# Mutating a minibinder against an HflD homolog

The target is the high frequency lysogenization protein HflD homolog from Gammaproteobacteria.

Target sequence: MSNVNRQKTLALAAIFQAAALADSLARRGTADPQAMKTLLESIVVFDTDNPEAIYGTVHQLSIGLRSLENCLTVGGFNDNEHYAHQLEYALGVIQLESQLSKSDKLLNTLRARLEQTQKQLVHVDNDICHQTIINNFAGAYVDTVGTLRFRLQIKGNQQKLQTVGVPEQVRAVLLAGIRAAWLWKRLGGRRWHLLFTRGSILEELRLLIKELRNL

Starting minibinder sequence: MEEEIELLFELFKDAAAAMNSEDPDQADFKFEVKAFKAIRFFEKLMDSGDIDPEVVEFFLKALSEIFEAYKKRREEEEEDDDDDDDDSISF

Every effect described here comes from scoring a predicted interface, so structures and outcomes alike are computed, not measured.

Variant 1. The first mutation puts asparagine in place of Asp80, in the binder's third helix, whose backbone hydrogen-bonds to the target's Arg149. The variant is a poorer predicted binder, and the starting design remains the current lead. The model cannot place it on the target with confidence. Losing a negative charge near the arginine may matter, but the backbone bond alone does not explain the result, since asparagine could also make it.

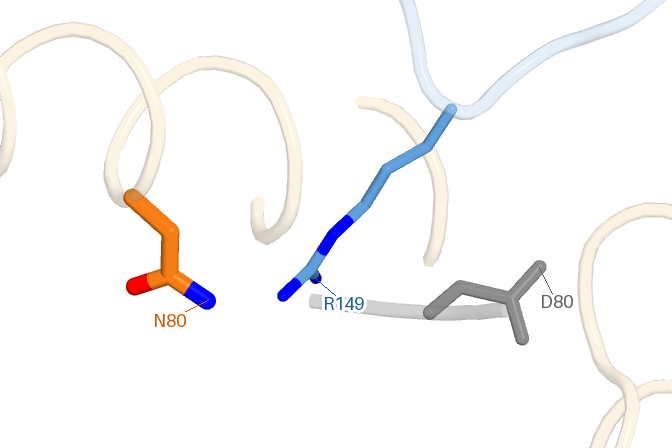
Asparagine in place of Asp80, laid onto the earlier design's pose near Arg149, with the old side chain gray, the new one orange and target residues blue. Throughout, dashed lines are the polar contacts of just the one model drawn; a bond that most other predictions lack is treated as absent in the text.

Variant 2. Alanine goes in place of Arg40, a second-helix residue that only grazes the target's Cys71, Gly76, Phe77, Asn78 and Arg198. Predicted affinity is essentially unchanged, and the mutation is not kept. Alanine sits just as loosely against the same stretch, while the binder's Asp23 gains a salt bridge to target Arg149. The arginine at 40 apparently contributes little.

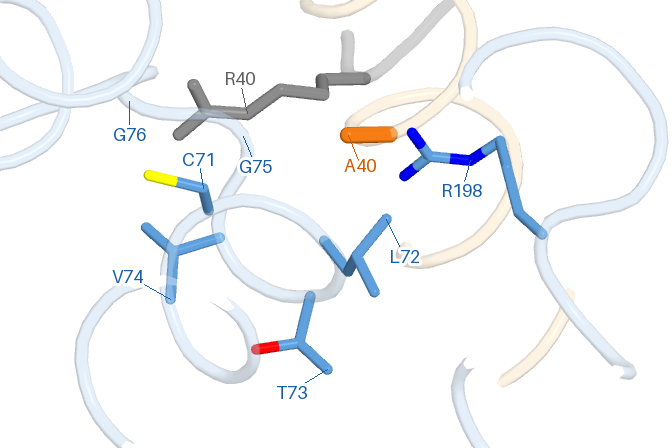
Alanine in place of Arg40, with target residues Cys71 to Gly76 and Arg198.

Variant 3. Here we have tyrosine in place of Gln26, which lies in the loop before the binder's second helix and rests against the target's Phe150. This is a better predicted binder and becomes the current lead. Tyrosine keeps the Phe150 contact and adds a hydrogen bond to the backbone of target Arg151. An aromatic ring with a polar tip probably suits this spot because it can do both jobs. Elsewhere, binder Glu32 picks up target Leu91, and binder Phe36 lets go of target Arg198.

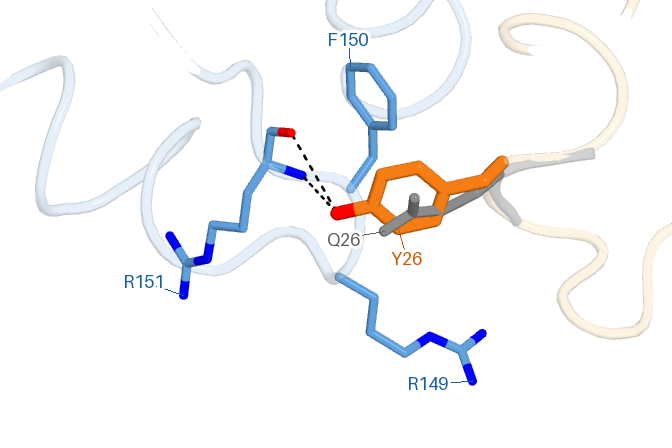
Tyrosine in place of Gln26, with the target's Arg149, Phe150 and Arg151.

Variant 4. Next is phenylalanine in place of Arg40, which in the current lead leans on the target's Phe77. Predicted affinity increases, and the mutation is carried forward alongside Tyr26. The ring lies against target Leu72, Thr73, Val74, Phe77 and Arg198, and its backbone hydrogen-bonds to Asn78. Since alanine made no difference here, the gain probably comes from covering a largely nonpolar patch more than from removing the arginine. The binder's third helix also trades some contacts around target Trp192 and Phe196.

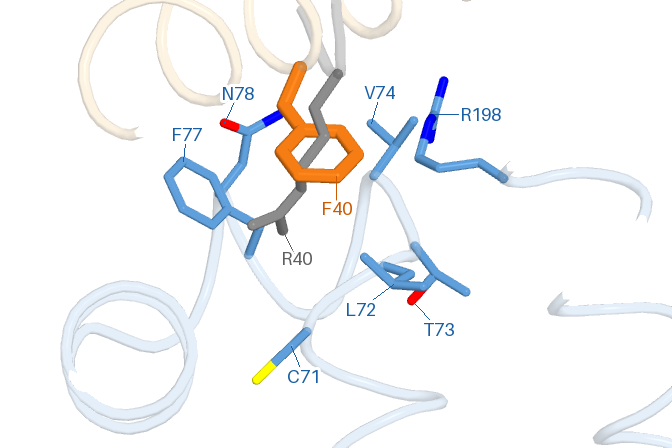
Phenylalanine in place of Arg40, among target residues including Leu72, Val74, Phe77 and Arg198.

Variant 5. This one has aspartate in place of Lys13, a first-helix residue with no consistent contact with the target. It is inferior by the score and is dropped. The aspartate makes no steady contact either, and small changes at binder Phe29 and Ser90 offer no clear explanation. Reversing the charge might disturb the binder's own helices.

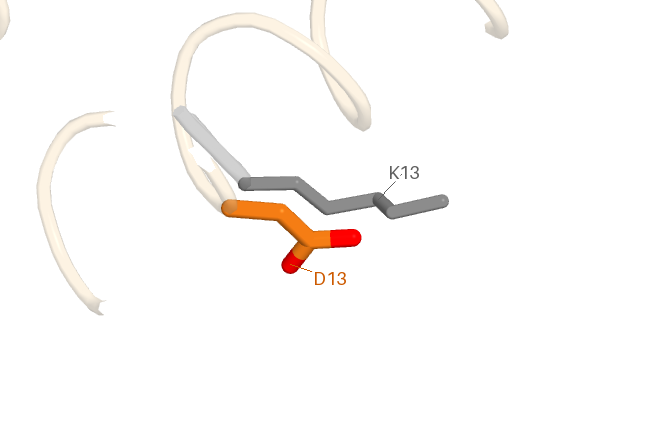
Aspartate in place of Lys13, with no target residue near enough to draw.

Variant 6. Three mutations come together: glutamate in place of Asp23, aspartate in place of Glu78 and glutamine in place of Ile89. Asp23, in a loop, brushes the target's Arg149. Glu78, in the third helix, touches target Trp192 and forms a salt bridge with Arg190, and Ile89, in the tail, rests on target Leu107. The score is about level, so the current lead stays. Glu23 has no steady partner, Asp78 keeps the salt bridge without the packing, and Gln89 just reaches target Trp182. The lost contacts seem dispensable, although opposing effects could be cancelling.

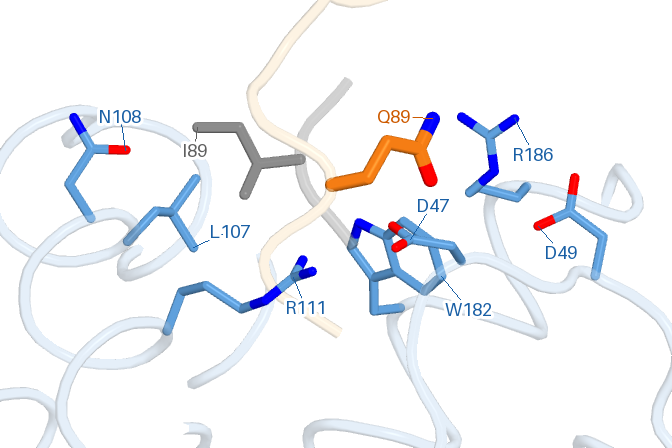
Glutamine in place of Ile89, with target residues including Leu107, Arg111 and Trp182.

Variant 7. The binder receives isoleucine in place of Tyr26, valine in place of Phe40 and methionine in place of Ser88. Tyr26 touches the target's Phe150 and bonds to the backbone of Arg149 and Arg151, Phe40 covers the patch around Val74, and Ser88, in the tail, skims Trp182 and Arg186. By the model, the variant is far less likely to bind, and it is discarded. The pose shifts, with Ile26 hardly reaching Phe150, Val40 retaining only Val74, and Met88 settling on target Gln153 and Lys155. Losing both aromatic rings is the likely cause, but the three effects cannot be separated.

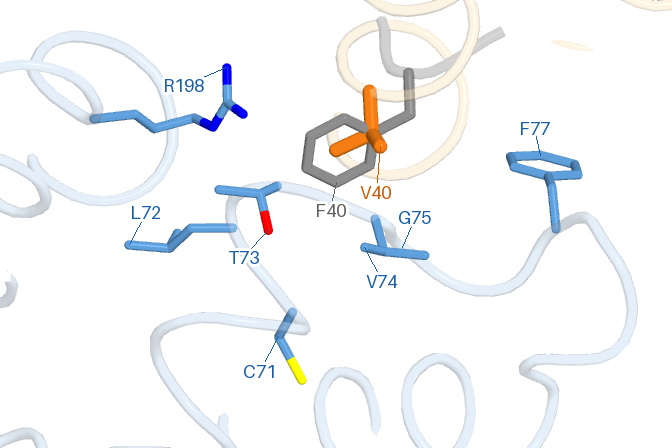
Valine in place of Phe40, with target residues including Leu72, Val74, Phe77 and Arg198.

Variant 8. Glutamate is put in place of Ala35, a second-helix residue in faint contact with the target's Leu195. Predicted affinity decreases sharply, and the current lead stands. No reliable pose emerges. A longer, charged side chain probably has neither room nor a polar partner beside that leucine, so a light contact need not mean a tolerant position.

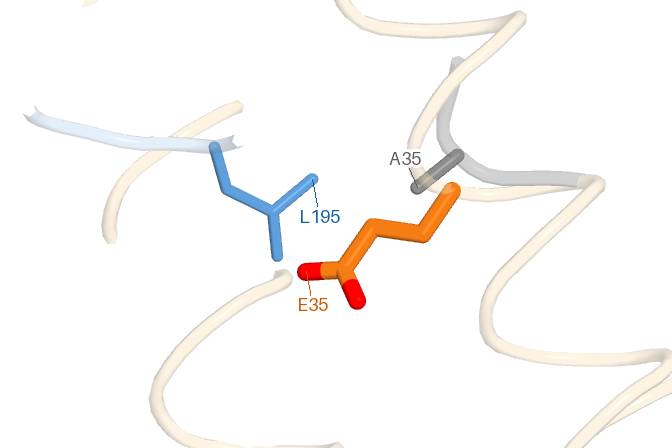
Glutamate in place of Ala35, beside the target's Leu195.

Variant 9. In the third helix, aspartate goes in place of Glu75, which lies against the target's Trp192. The variant is neither superior nor inferior by the score and is not adopted. The pose moves, the shorter side chain loses its contact, and binder Glu78 stops packing against target Arg190 and Trp192. These peripheral contacts appear to count for little.

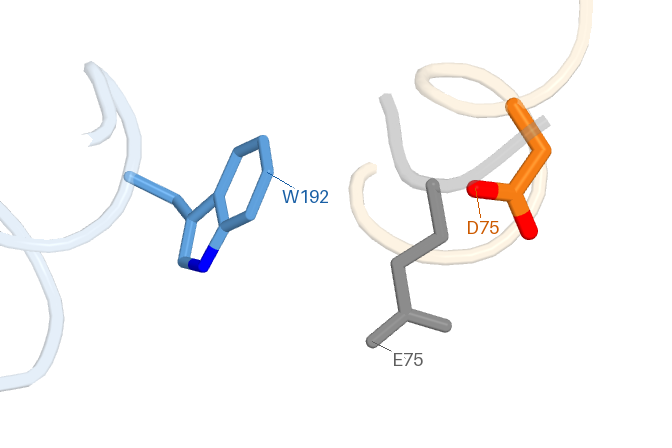
Aspartate in place of Glu75, with the target's Trp192.

Variant 10. Alanine is tried in place of Lys72, also in the third helix, which has no lasting contact with the target. Predicted affinity holds steady, leaving the current lead as it is. Alanine finds no partner either, as expected for a position outside the interface. The binder's Ser90 loses its bond to target Arg111, as it did in variant 5, so that loss is unlikely to explain the earlier decline.

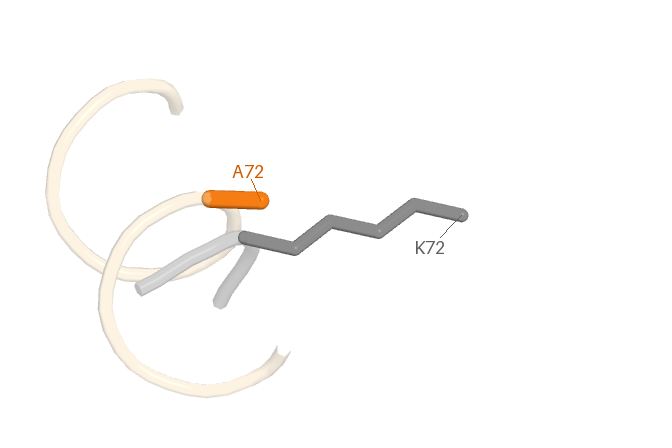
Alanine in place of Lys72, with no target residue within drawing range.

Variant 11. Now comes aspartate in place of Phe36, which projects from the second helix into the target's Leu72, Leu87, Leu91, Leu194 and Leu195. The result is a much poorer predicted binder, and it is set aside. In a shifted pose, aspartate keeps only Leu87 and forms a salt bridge with target Arg198, while the binder's Phe40 loses several contacts. One ion pair evidently cannot make up for a ring buried among five leucines.

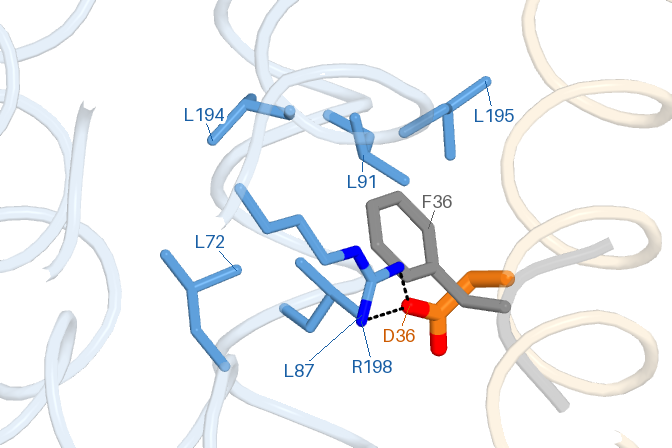
Aspartate in place of Phe36, with the target's Leu72, Leu87, Leu91, Leu194, Leu195 and Arg198.

Variant 12. This variant combines leucine in place of Asp28, valine in place of Glu43 and alanine in place of Asp85. In the second helix, Asp28 lightly touches the target's Gln95 and Arg191, while Glu43 rests on Val74 and pairs with Arg198. Asp85, in the tail, grazes target Arg186. The variant is far inferior by the score and goes no further. The model finds no convincing pose. All three mutations remove an acid near a target arginine, which suggests that charge complementarity matters, though none can be singled out.

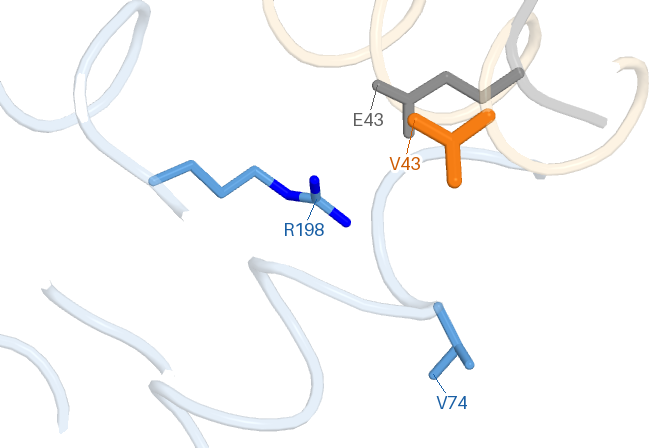
Valine in place of Glu43, with the target's Val74 and Arg198.

Variant 13. We turn to methionine in place of Phe29, early in the second helix, where the ring contacts the target's Glu88, Leu91, Gly92 and Phe150. Predicted affinity decreases steeply, so phenylalanine stays. Methionine keeps only Leu91 and Phe150, and the binder's Asp25 and Phe36 lose contacts too. Being nonpolar seems insufficient here. A flat ring can probably lie over the glycine in the target helix in a way that a flexible chain cannot.

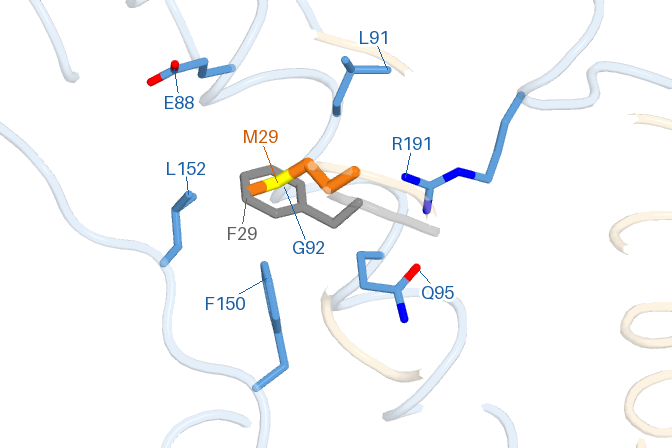
Methionine in place of Phe29, with target residues including Glu88, Leu91, Gly92 and Phe150.

Variant 14. The mutation is proline in place of Val33, a second-helix residue that touches the target's Glu88. The model finds this variant much less likely to bind, and it is rejected. It has no well-defined pose. Proline cannot donate a backbone hydrogen bond, and it probably distorts the helix that presents the binder's Phe29, Phe36 and Phe40.

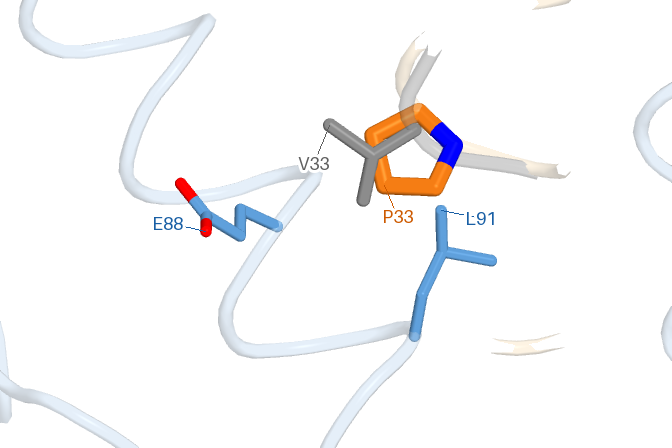
Proline in place of Val33, with the target's Glu88 and Leu91.

Variant 15. At the same site, methionine goes in place of Val33, the neighbor of target Glu88. Predicted affinity barely moves, and the current lead keeps valine. Methionine holds on to Glu88 and also reaches target Leu91, to no clear benefit. The position can take a longer side chain, which supports the idea that proline's problem lies in the backbone.

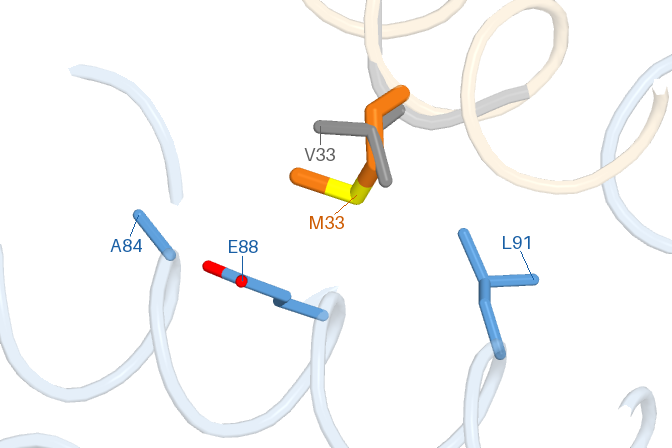
Methionine in place of Val33, with the target's Ala84, Glu88 and Leu91.

Variant 16. Serine is put in place of Asp25, a loop residue whose backbone bonds to the target's Gln95 and Gln99 and whose side chain forms a salt bridge with Arg149. The two designs are comparable by the score, and aspartate is retained. Serine keeps the Gln95 bond and still touches Arg149, which the binder's Asp23 now contacts as well. The salt bridge seems optional, perhaps because it is exposed to solvent.

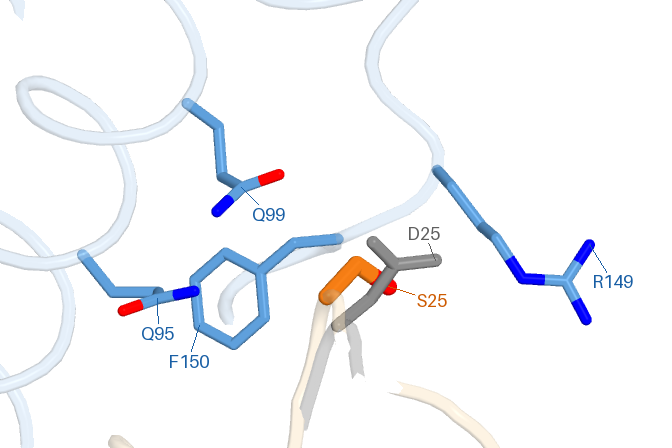
Serine in place of Asp25, with the target's Gln95, Gln99, Arg149 and Phe150.

Variant 17. Next door, methionine goes in place of Tyr26, which rests on the target's Phe150 and hydrogen-bonds to the backbone of Arg149 and Arg151. This is a far poorer predicted binder, and tyrosine stays. Methionine still touches Phe150 but makes neither bond, and the binder's Asp25 exchanges target Arg149 and Gln99 for a salt bridge with Lys102. Set beside the glutamine and isoleucine versions, this suggests that tyrosine's ring and hydrogen bonding together hold the loop in position.

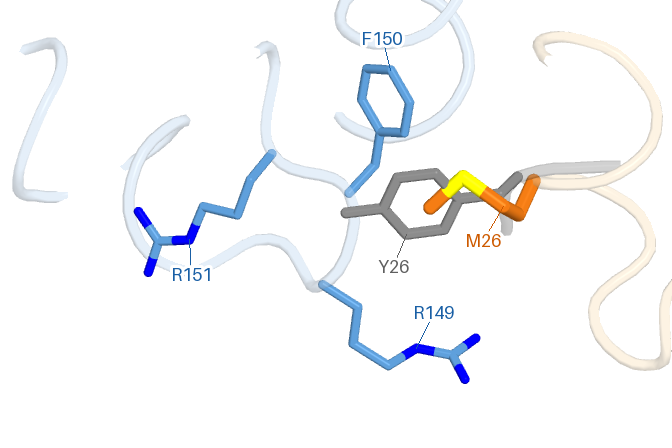
Methionine in place of Tyr26, with the target's Arg149, Phe150 and Arg151.

Variant 18. The third helix takes serine in place of Phe67, phenylalanine in place of Tyr70 and leucine in place of Glu75. Phe67 lies on the target's Leu195 and Phe196, Tyr70 on Trp192 and Leu195, and Glu75 on Trp192. The variant is superior by the score and becomes the current lead. Ser67 keeps only Phe196, Phe70 adds target Arg191 to its partners, and Leu75 stays on Trp192. Binder Asp28 gains a salt bridge with Arg191, and binder Phe31 reaches Leu195. Less polar surroundings for the tryptophan may help, but no single mutation can be credited.

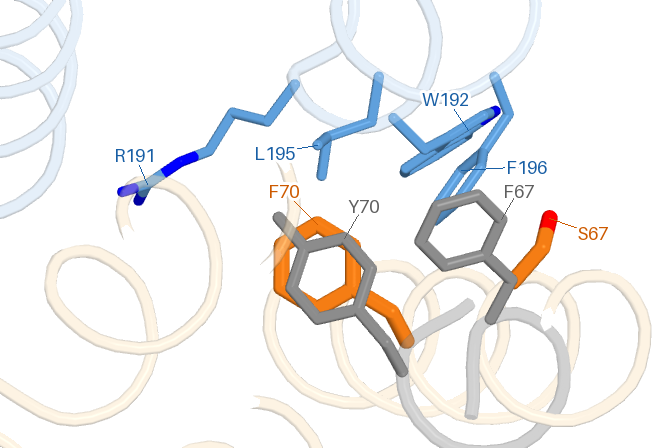
Phenylalanine in place of Tyr70 and serine in place of Phe67, with the target's Arg191, Trp192, Leu195 and Phe196.

The best design overall is variant 18, which carries Tyr26, Phe40, Ser67, Phe70 and Leu75. It is a far better predicted binder than the starting design, and its interface is modelled with confidence.

Final sequence: MEEEIELLFELFKDAAAAMNSEDPDYADFKFEVKAFKAIFFFEKLMDSGDIDPEVVEFFLKALSEISEAFKKRRLEEEEDDDDDDDDSISF

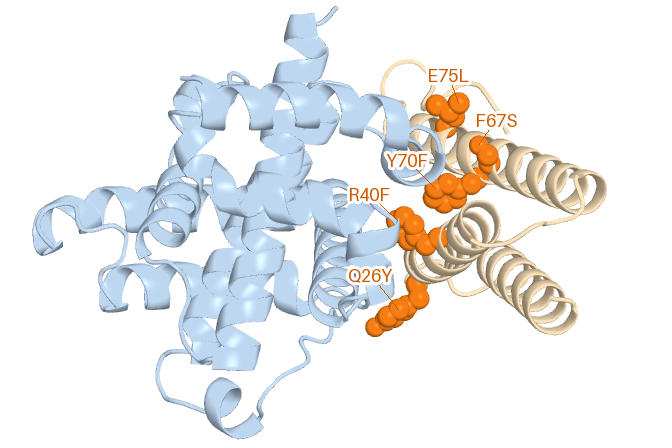
The whole final complex, with the target pale blue, the binder pale orange and the side chains that differ from the start as orange spheres.

Against this target, the predictions favor a row of aromatic side chains along the binder's second helix and the loop before it. Position 26 does best with tyrosine, which meets target Phe150 and bonds to the adjacent backbone. Phenylalanine is preferred at 29 over target Leu91 and Gly92, at 36 in the leucine cluster, and at 40 against the stretch from Leu72 to Phe77. On the third helix, nonpolar residues at 70 and 75 suit target Trp192, although they are tested only together with Ser67.

Around this core, the modelled interface pairs binder acids with target arginines: Asp28 and Glu32 with Arg191, Glu43 with Arg198, and Glu78 with Arg190. Their individual worth is unresolved, and the pair between binder Asp25 and target Arg149 appears expendable. Binder position 72 tolerates alanine, and 33 accepts methionine. The predictions argue against replacing the key rings with aliphatic side chains, putting an acid at 35 or 36, placing proline in the second helix, and stripping the acids at 28, 43 and 85 together. They also favor leaving Lys13 and Asp80 alone, for reasons the contacts do not reveal.